The target was a putative nickel-responsive regulator from Sutterellaceae.

Target sequence: MQRLTISLDDDIATAFDKLIEKQGYRNRSEAFRDLLRERLAQERIGEGEGECVAVVSYAYDHHKRQLSSKMVERQHDHTSTVISTMHVHVTHDKCVEAVVMKGPVARVLDLARETVAQTGIEHGQINVIPSDGHDGHDHGHDHEHH

Starting minibinder sequence: GNKYKIRLKIPKYKYKDVSKLYQELIGDEDIKYVLLSYEPDYFAAFIMFRNKKSMEKIRKYIEKAFKDYDYEIKLEEE

Computed backbone of the complex, before any changes:
């Protein structure tokens, strides 16, 4: 473990402390590590490395049979990547879907971008959650047994 | 209302068969929402219906489409 000393302008330090309190962090060090970890994981995603989970959400008219069939077929063609789907009828002519995708970043991003780019899809959003996929660990919790 | 629900579990599913079910569900106006899970050993679905007629229609579809599967189905009404 390394120790760092950081000097901050007063206005930034004040804003950081307010953020720490609002986000429920215990201290500055915990907040800093989380921010650093997230920023470094985003850099790895930008390089196409590692594993991730993505939540892809969008709306469309589920009565357009060509469109709904294409959305289903795309998920069918990528069964190793799509792990869950929620489908909600919002109005007579509109549904919302949320699709959870998991796998290598390049594969997940390709499928997610193709999905939201489909003609007829509205309000497409891709929320990528980086993971420690390159070491395969599930962090933060142990079962007290064995 | 949350009157009419189906819980479905299909071990050893073929993806093409559950995709046809999903297509059928998308086209049904009386479904409130669907939650699908593609587990390694089974497919699971939770389906909320606006009325009993739609629930029974989908039940019949499931019984016909998955007759050769060892599926589990539970219907709930409130």
């Amino acid at each position: 473990m390394q120790r760092l000393t950081i000097s901050l302008d007063d206005d930034i330090a004040t804003a950081f402390d307010k953020l720490i309190e609002k986000q429920g962090y215990r201290n500055r060090s915990e907040a800093f590590r989380d921010l650093l970890r997230e920023r470094l994981a985003q850099e790895r995603i930008g390089e196409g490395e590692g594993e991730c989970v993505a939540v892809v959400s969008y709306a469309y008219d589920h009565h357009k049979r060509q469109l709904s069939s294409k959305m289903v077929e795309r998920q069918h063609d990528h069964t190793s990547t799509v792990i869950s789907t929620m489908h909600v009828h919002v109005t007579h002519d509109k549904c919302v879907e949320a699709v959870v995708m998991k796998g290598p970043v390049a594969r997940v991003l390709d499928l997610a971008r193709e999905t939201v780019a489909q003609t007829g899809i509205e309000h497409g959003q891709i929320n990528v959650i980086p993971s420690d996929g390159h070491d395969g660990h599930d962090h933060g919790h142990d079962h007290e047994h064995h | 209302g949350n009157k009419y629900k189906i819980r479905l579990k299909i071990p050893k599913y073929k993806y093409k068969d559950v995709s046809k079910l999903y297509q059928e569900l998308i086209g049904d106006e009386d479904i409130k929402y669907v939650l699908l899970s593609y587990e390694p050993d089974y497919f699971a679905a939770f389906i909320m219906f606006r009325n009993k007629k739609s629930m029974e229609k989908i039940r019949k579809y499931i019984e016909k489409a998955f007759k050769d599967y060892d599926y589990e189905i539970k219907l709930e009404e409130e």

All structures and binding outcomes described here were predicted by computer, and none was measured.

Leu25→Ile + Ile31→Pro was predicted to make the binder bind the target worse than its parent, the starting design. Binder Leu25, in the first helix, had grazed target His89, and the backbone of Ile31, in the following loop, had hydrogen-bonded to it. The variant could not be placed reliably on the target. Proline restricts the backbone and lacks an amide hydrogen, which may have disturbed the loop, but neither change was tested separately. Both were dropped.

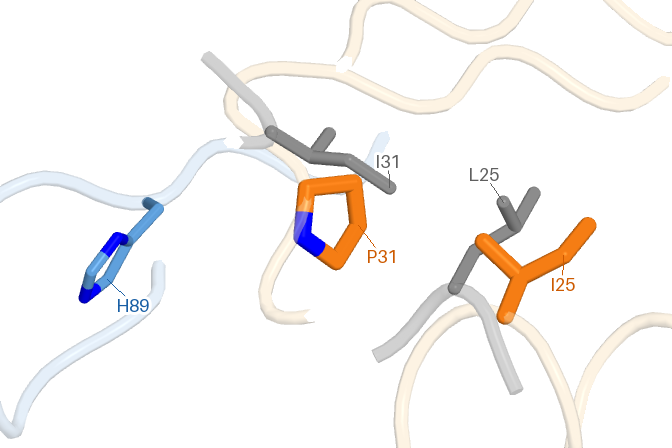
Ile31→Pro and Leu25→Ile near target His89, with old side chains in gray, new ones in orange and target residues in blue. Throughout, dashed lines are the polar contacts of just the one model drawn; the discussion ignores those that don't recur across predictions.

Predicted binding by the Gln23→Ala + Arg50→Ile variant resembled that of the parent, which stayed in place. On the binder's first helix, Ala23 traded glutamine's hydrogen bond and packing with target Ser69 for contact with Val72. At loop position 50, a faint contact with target His89 disappeared. Neither original side chain appeared essential.

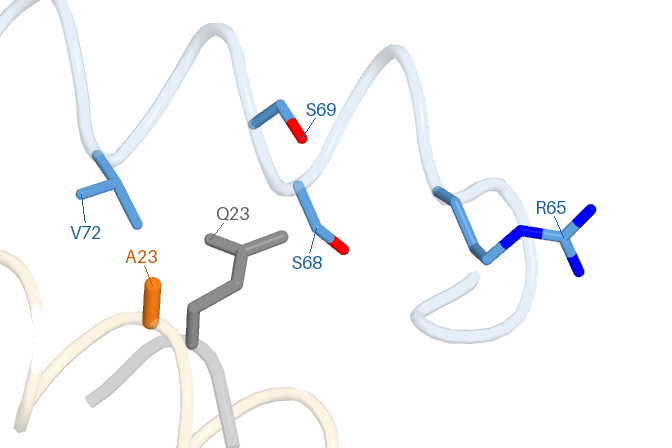
Gln23→Ala with target Arg65, Ser68, Ser69 and Val72.

The Glu29→Phe + Tyr38→Lys variant was modelled as likely to bind about as tightly as the parent, and was not kept. Binder loop residue Glu29 had hydrogen-bonded to target His63 and His92, whereas phenylalanine only packed against them and His62. In the binder's second strand, Lys38 lost tyrosine's contact with target Val82 but retained the backbone pairing with Ile83, which needs no particular side chain.

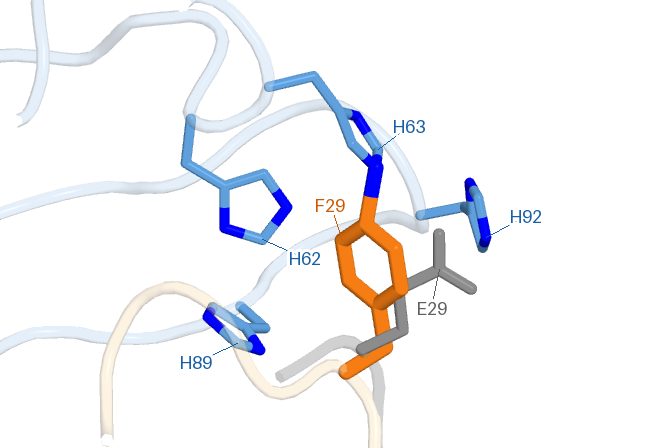
Glu29→Phe with target His62, His63, His89 and His92.

The model suggested that Tyr15→Lys + Gln23→Phe strengthened binding, and this variant became the parent. Both positions lay on the binder's first helix. Tyr15 had rested on target His76 and Thr79, and lysine added a hydrogen bond to Thr79 while still packing on it. Where Gln23 had reached only target Ser69, phenylalanine lay across Arg65, Ser68, Ser69 and Val72, with a backbone hydrogen bond to Arg65. Broader coverage of this target helix plausibly helped, although the credit could not be divided between the changes.

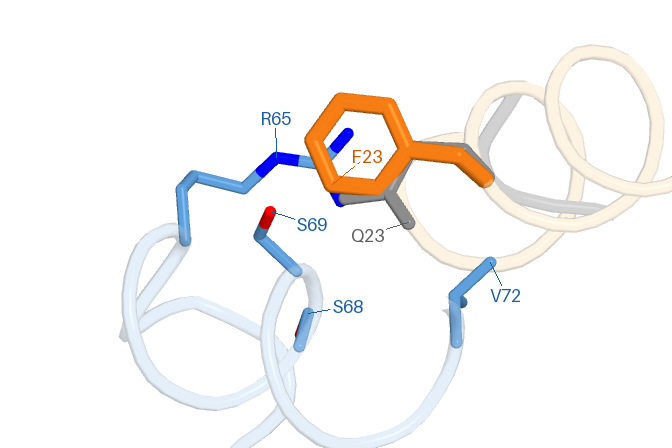
Gln23→Phe with target Arg65, Ser68, Ser69 and Val72.

Tyr22→Ile + Tyr38→Arg made the binder a poorer predicted partner for the target, and was discarded. Helix residue Tyr22 had packed on target Val72, Thr85 and His87 and hydrogen-bonded to Glu97. The shorter, nonpolar isoleucine reached only Val72 and His76. Binder Arg38 gained hydrogen bonds to target His76 and Thr85 but gave up packing on Val82 and Ile83, and binder Lys15 lost its hold on Thr79. Losing the polar link to Glu97 may have contributed.

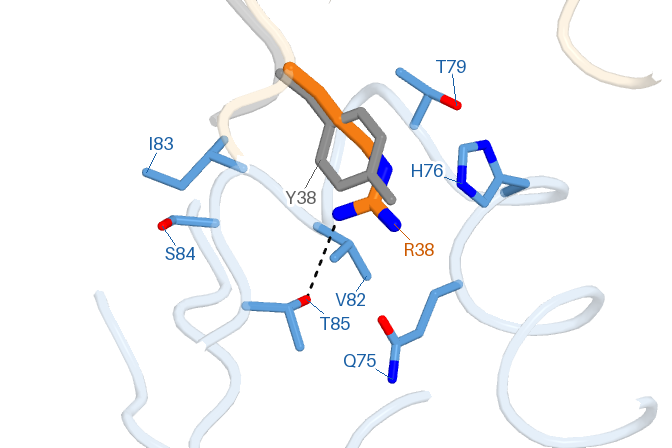
Tyr38→Arg with target Gln75, His76, Thr79 and Val82 through Thr85.

Computed binding by the Ile31→Val variant surpassed that of the parent, and the change was carried forward. The smaller loop residue made the same backbone hydrogen bond to target His89, while nearby binder Tyr33 gained packing on target Met86. The loop may have settled better against the target's strand, but the contacts at position 31 did not explain the gain.

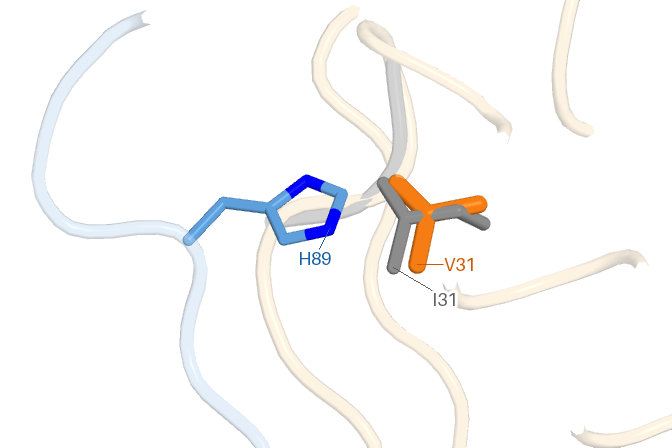
Ile31→Val beside target His89.

The Tyr22→Lys + Lys32→His variant was modelled as likely to bind more tightly than the parent, and replaced it. Binder Lys22 still packed on target Val72, hydrogen-bonded to Gln75 and Thr85, and formed a salt bridge with Glu97 in place of tyrosine's hydrogen bond. Lysine suited the site chemically, offering a hydrocarbon stem to the valine and a positive tip to the acid. Binder His32, in the second strand, preserved the backbone pairing with target His89. Position 22 thus seemed the likelier source of the gain, though it was not isolated.

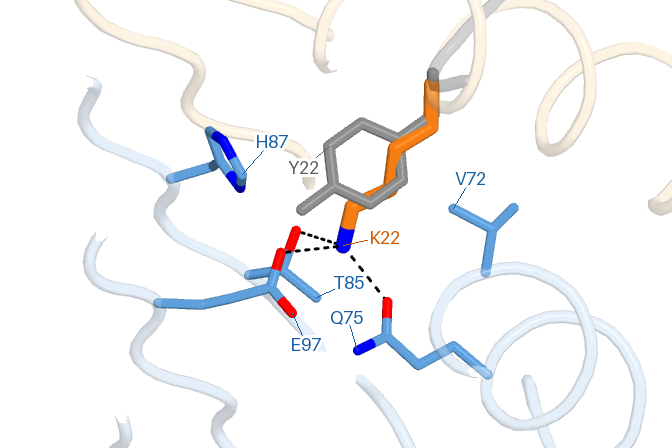
Tyr22→Lys with target Val72, Gln75, Thr85, His87 and Glu97.

By the model's estimate, Phe23→Pro + Leu36→Tyr weakened binding severely, and the parent was retained. No dependable bound arrangement emerged. Proline removed the ring that had covered the target helix from Arg65 to Val72, and may have kinked the binder's own helix. Binder Leu36 had made backbone hydrogen bonds to target Ser84 and Thr85, and tyrosine may have fitted poorly in this paired strand. Either change could have been responsible.

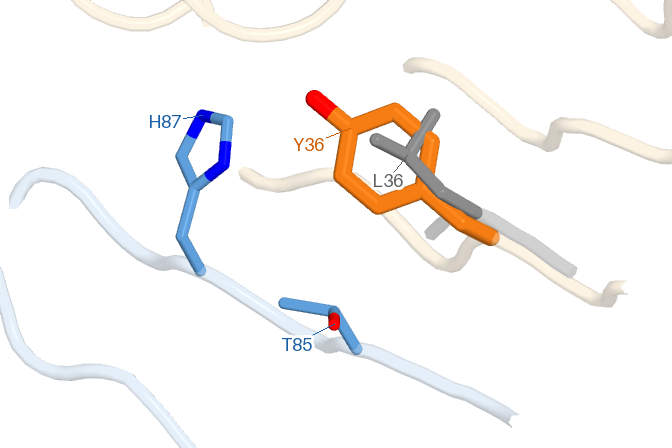
Leu36→Tyr with target Thr85 and His87.

Leu35→Lys was predicted to make the binder bind far worse, and was dropped. In the parent, this residue of the second strand had lightly touched target Ser84, Thr85 and Met86. Lysine packed on Met86, while binder Lys22 lost its hydrogen bond to target Thr85. These small shifts hardly accounted for so large a drop. A charge beside the nonpolar methionine may have been costly, or leucine may have supported the binder's fold.

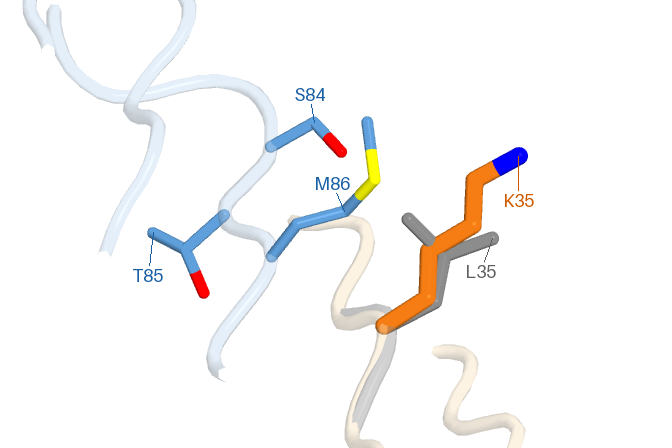
Leu35→Lys with target Ser84, Thr85 and Met86.

Predicted binding by the Val34→Ala + Arg59→Lys variant was comparable to that of the parent, so neither change was adopted. Binder strand position 34 paired with target His87 through the backbone, which alanine did as well as valine. Position 59, on the binder's second helix, had no lasting contact with the target in either form.

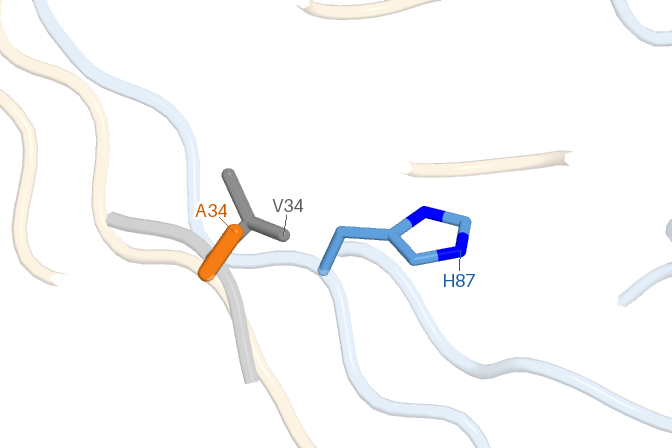
Val34→Ala beside target His87.

The Glu29→Asp + Tyr33→Ser variant looked likely, in the model, to bind more tightly than the parent, and became the new parent. Binder Asp29 kept the hydrogen bond to target His63 but no longer packed on it. In the second strand, Ser33 still touched target Val88 but lost tyrosine's contact with Met86. Both side chains had shrunk, and the contacts offered no clear reason for the improvement.

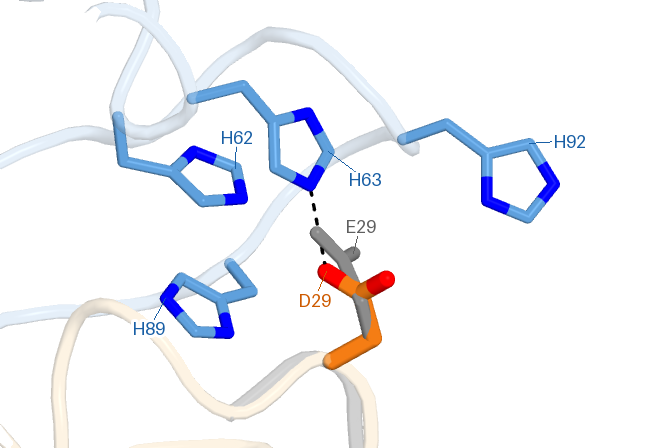
Glu29→Asp with target His62, His63, His89 and His92.

The model suggested that Ile26→Leu + Tyr38→Phe left binding essentially unchanged, and the variant was not kept. Binder helix residue Leu26 still packed on target His87 but lost the backbone hydrogen bond to His89. Binder Val31 and Val34 gained packing on His89 and His87 respectively, perhaps compensating. Binder Phe38 stayed on target Val82 and Ile83 without reaching Thr79, so tyrosine's hydroxyl seemed dispensable.

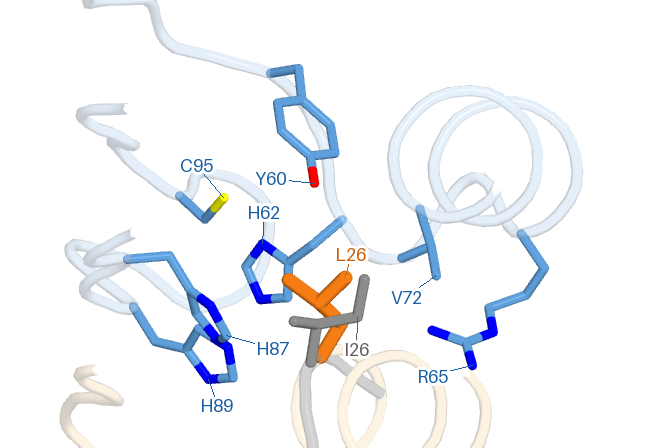
Ile26→Leu with target Tyr60, His62, Arg65, Val72, His87, His89 and Cys95.

Lys22→Glu + Ile26→Thr lowered the binder's predicted affinity, and was discarded. Binder Glu22 kept the packing on target Val72 and found a hydrogen bond to His76, but lost those to Gln75 and Thr85 and put a negative charge near Glu97. Binder Thr26 retained its contacts with target His87 and His89 and added a hydrogen bond to Arg65. Repulsion replacing the salt bridge was the most plausible cause, though threonine may have contributed.

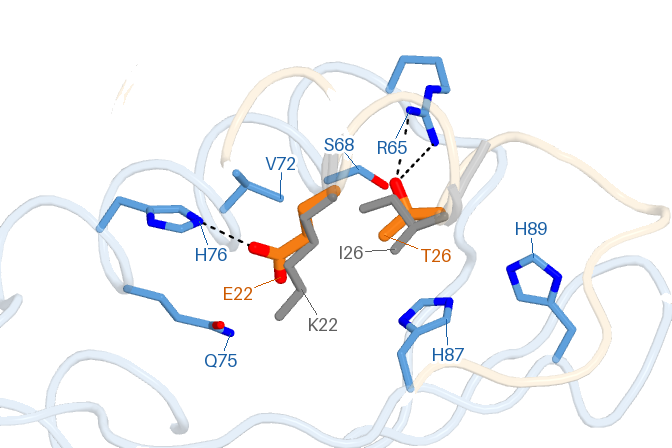
Ile26→Thr and Lys22→Glu with target Arg65, Ser68, Val72, Gln75, His76, His87 and His89.

Computed binding by the Asp28→Trp + Leu36→Val variant fell far behind that of the parent, which remained in place. Binder loop position 28 kept its backbone hydrogen bond to target His89, and strand position 36 kept its bonds to Ser84 and Thr85, so the contacts left the loss unexplained. Both variants that replaced Leu36 fared very badly, hinting that its shape mattered, but each carried another change.

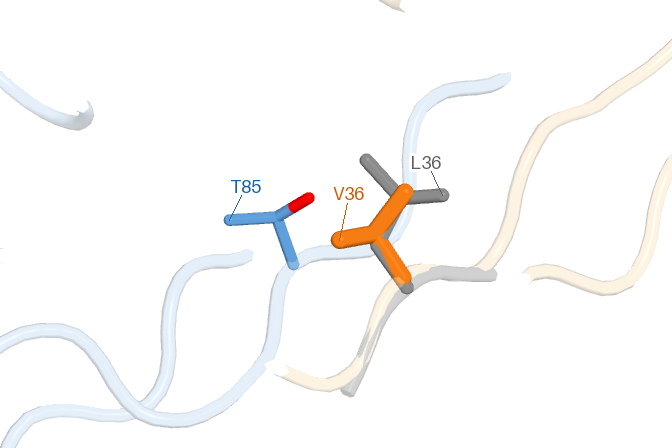
Leu36→Val beside target Thr85.

The Ser37→Leu variant was modelled as likely to bind about as well as the parent, and was not adopted. Both side chains at this binder strand position only brushed target Ile83 and Ser84, so the added hydrophobic bulk apparently found little to pack against.

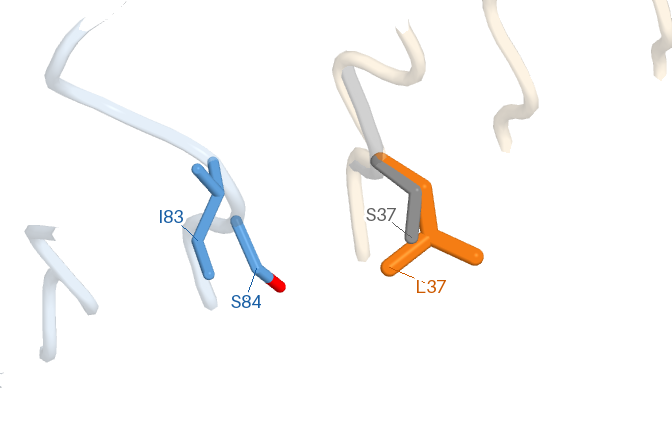
Ser37→Leu with target Ile83 and Ser84.

By the model's estimate, Ser19→Arg had no appreciable effect on binding, and serine was retained. From the binder's first helix, arginine reached target Val72 as well as His76. Binder Lys22 and Tyr38 also gained contacts with His76, while Lys15 lost its packing on target Thr79. The rearrangement seemed to bring no net benefit.

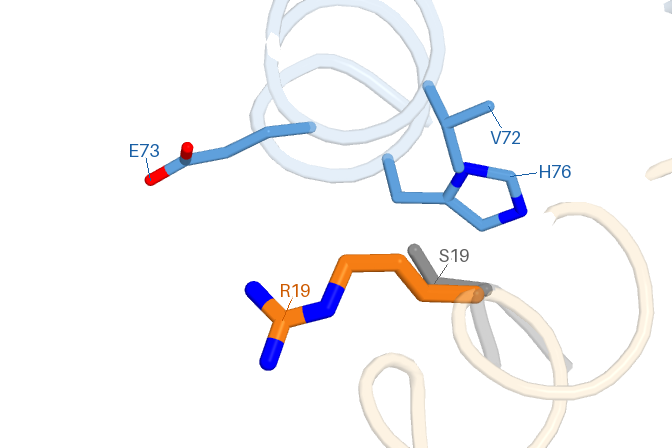
Ser19→Arg with target Val72, Glu73 and His76.

Phe23→His + Ile26→Trp was predicted to make the binder bind far worse, and was dropped. Binder His23 hydrogen-bonded to target Glu73 and still touched Ser69 and Val72, but lost Arg65 and Ser68. Binder Trp26 made new hydrogen bonds to target Tyr60, His87 and Glu97, while Lys22 lost its salt bridge with Glu97 and its bond to Thr85. The bulky indole may have displaced the lysine, although the histidine could have shared the blame.

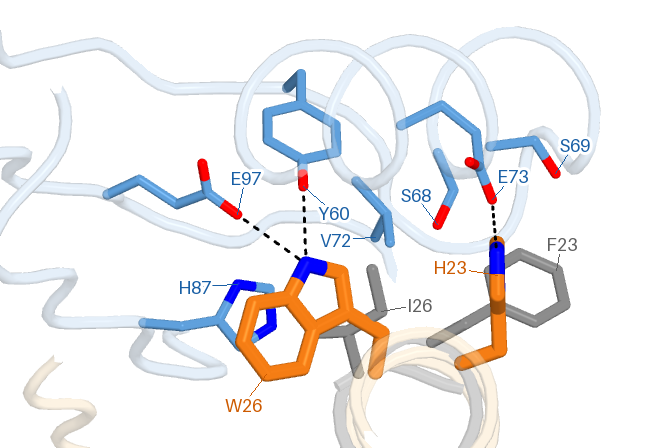
Ile26→Trp and Phe23→His with target Tyr60, Ser68, Ser69, Val72, Glu73, His87 and Glu97.

The best design overall carried Tyr15→Lys + Tyr22→Lys + Gln23→Phe + Glu29→Asp + Ile31→Val + Lys32→His + Tyr33→Ser. It was predicted to bind far better than the starting design, with a confidently modelled interface.

Final sequence: GNKYKIRLKIPKYKKKDVSKLKFELIGDDDVHSVLLSYEPDYFAAFIMFRNKKSMEKIRKYIEKAFKDYDYEIKLEEE

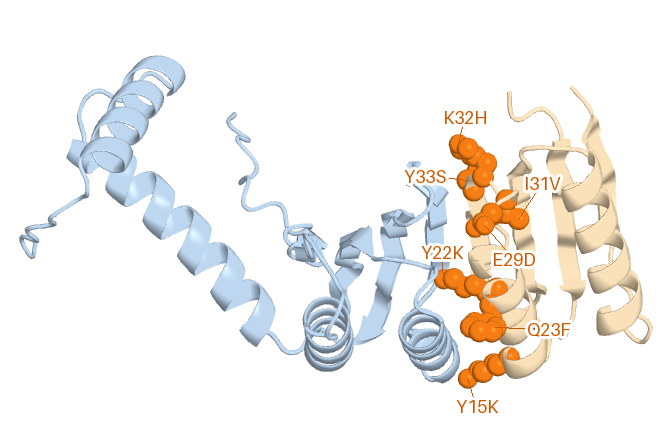
The final complex, with the target in pale blue, the binder in pale orange and side chains that differ from the start as orange spheres.

The predictions favored a binder that paired a strand with the target's Ile83 to His89 strand and laid a helix along its Arg65 to Thr79 surface. Binder positions 32, 34, 36 and 38 carried the backbone pairing, best accompanied by leucine at 35 and 36, while 34, 37 and 38 tolerated other side chains. On the binder helix, the favored set was a lysine at 15 reaching target Thr79, a positive residue at 22 facing Glu97, a nonpolar ring at 23 covering Arg65 to Val72, and a medium aliphatic residue at 26 on His87. Around the loop, the predictions favored compact residues: aspartate at 29 toward target His63, valine at 31 and serine at 33. Of all these gains, only valine at 31 was shown alone.

The clearest thing to avoid was lysine at binder position 35. On evidence from paired changes, the predictions also disfavored proline at 23 or 31, an acidic or short nonpolar residue at 22, tryptophan at 26 or 28, and replacement of Leu36. Extra hydrogen bonds did not rescue variants that lost the link to target Glu97.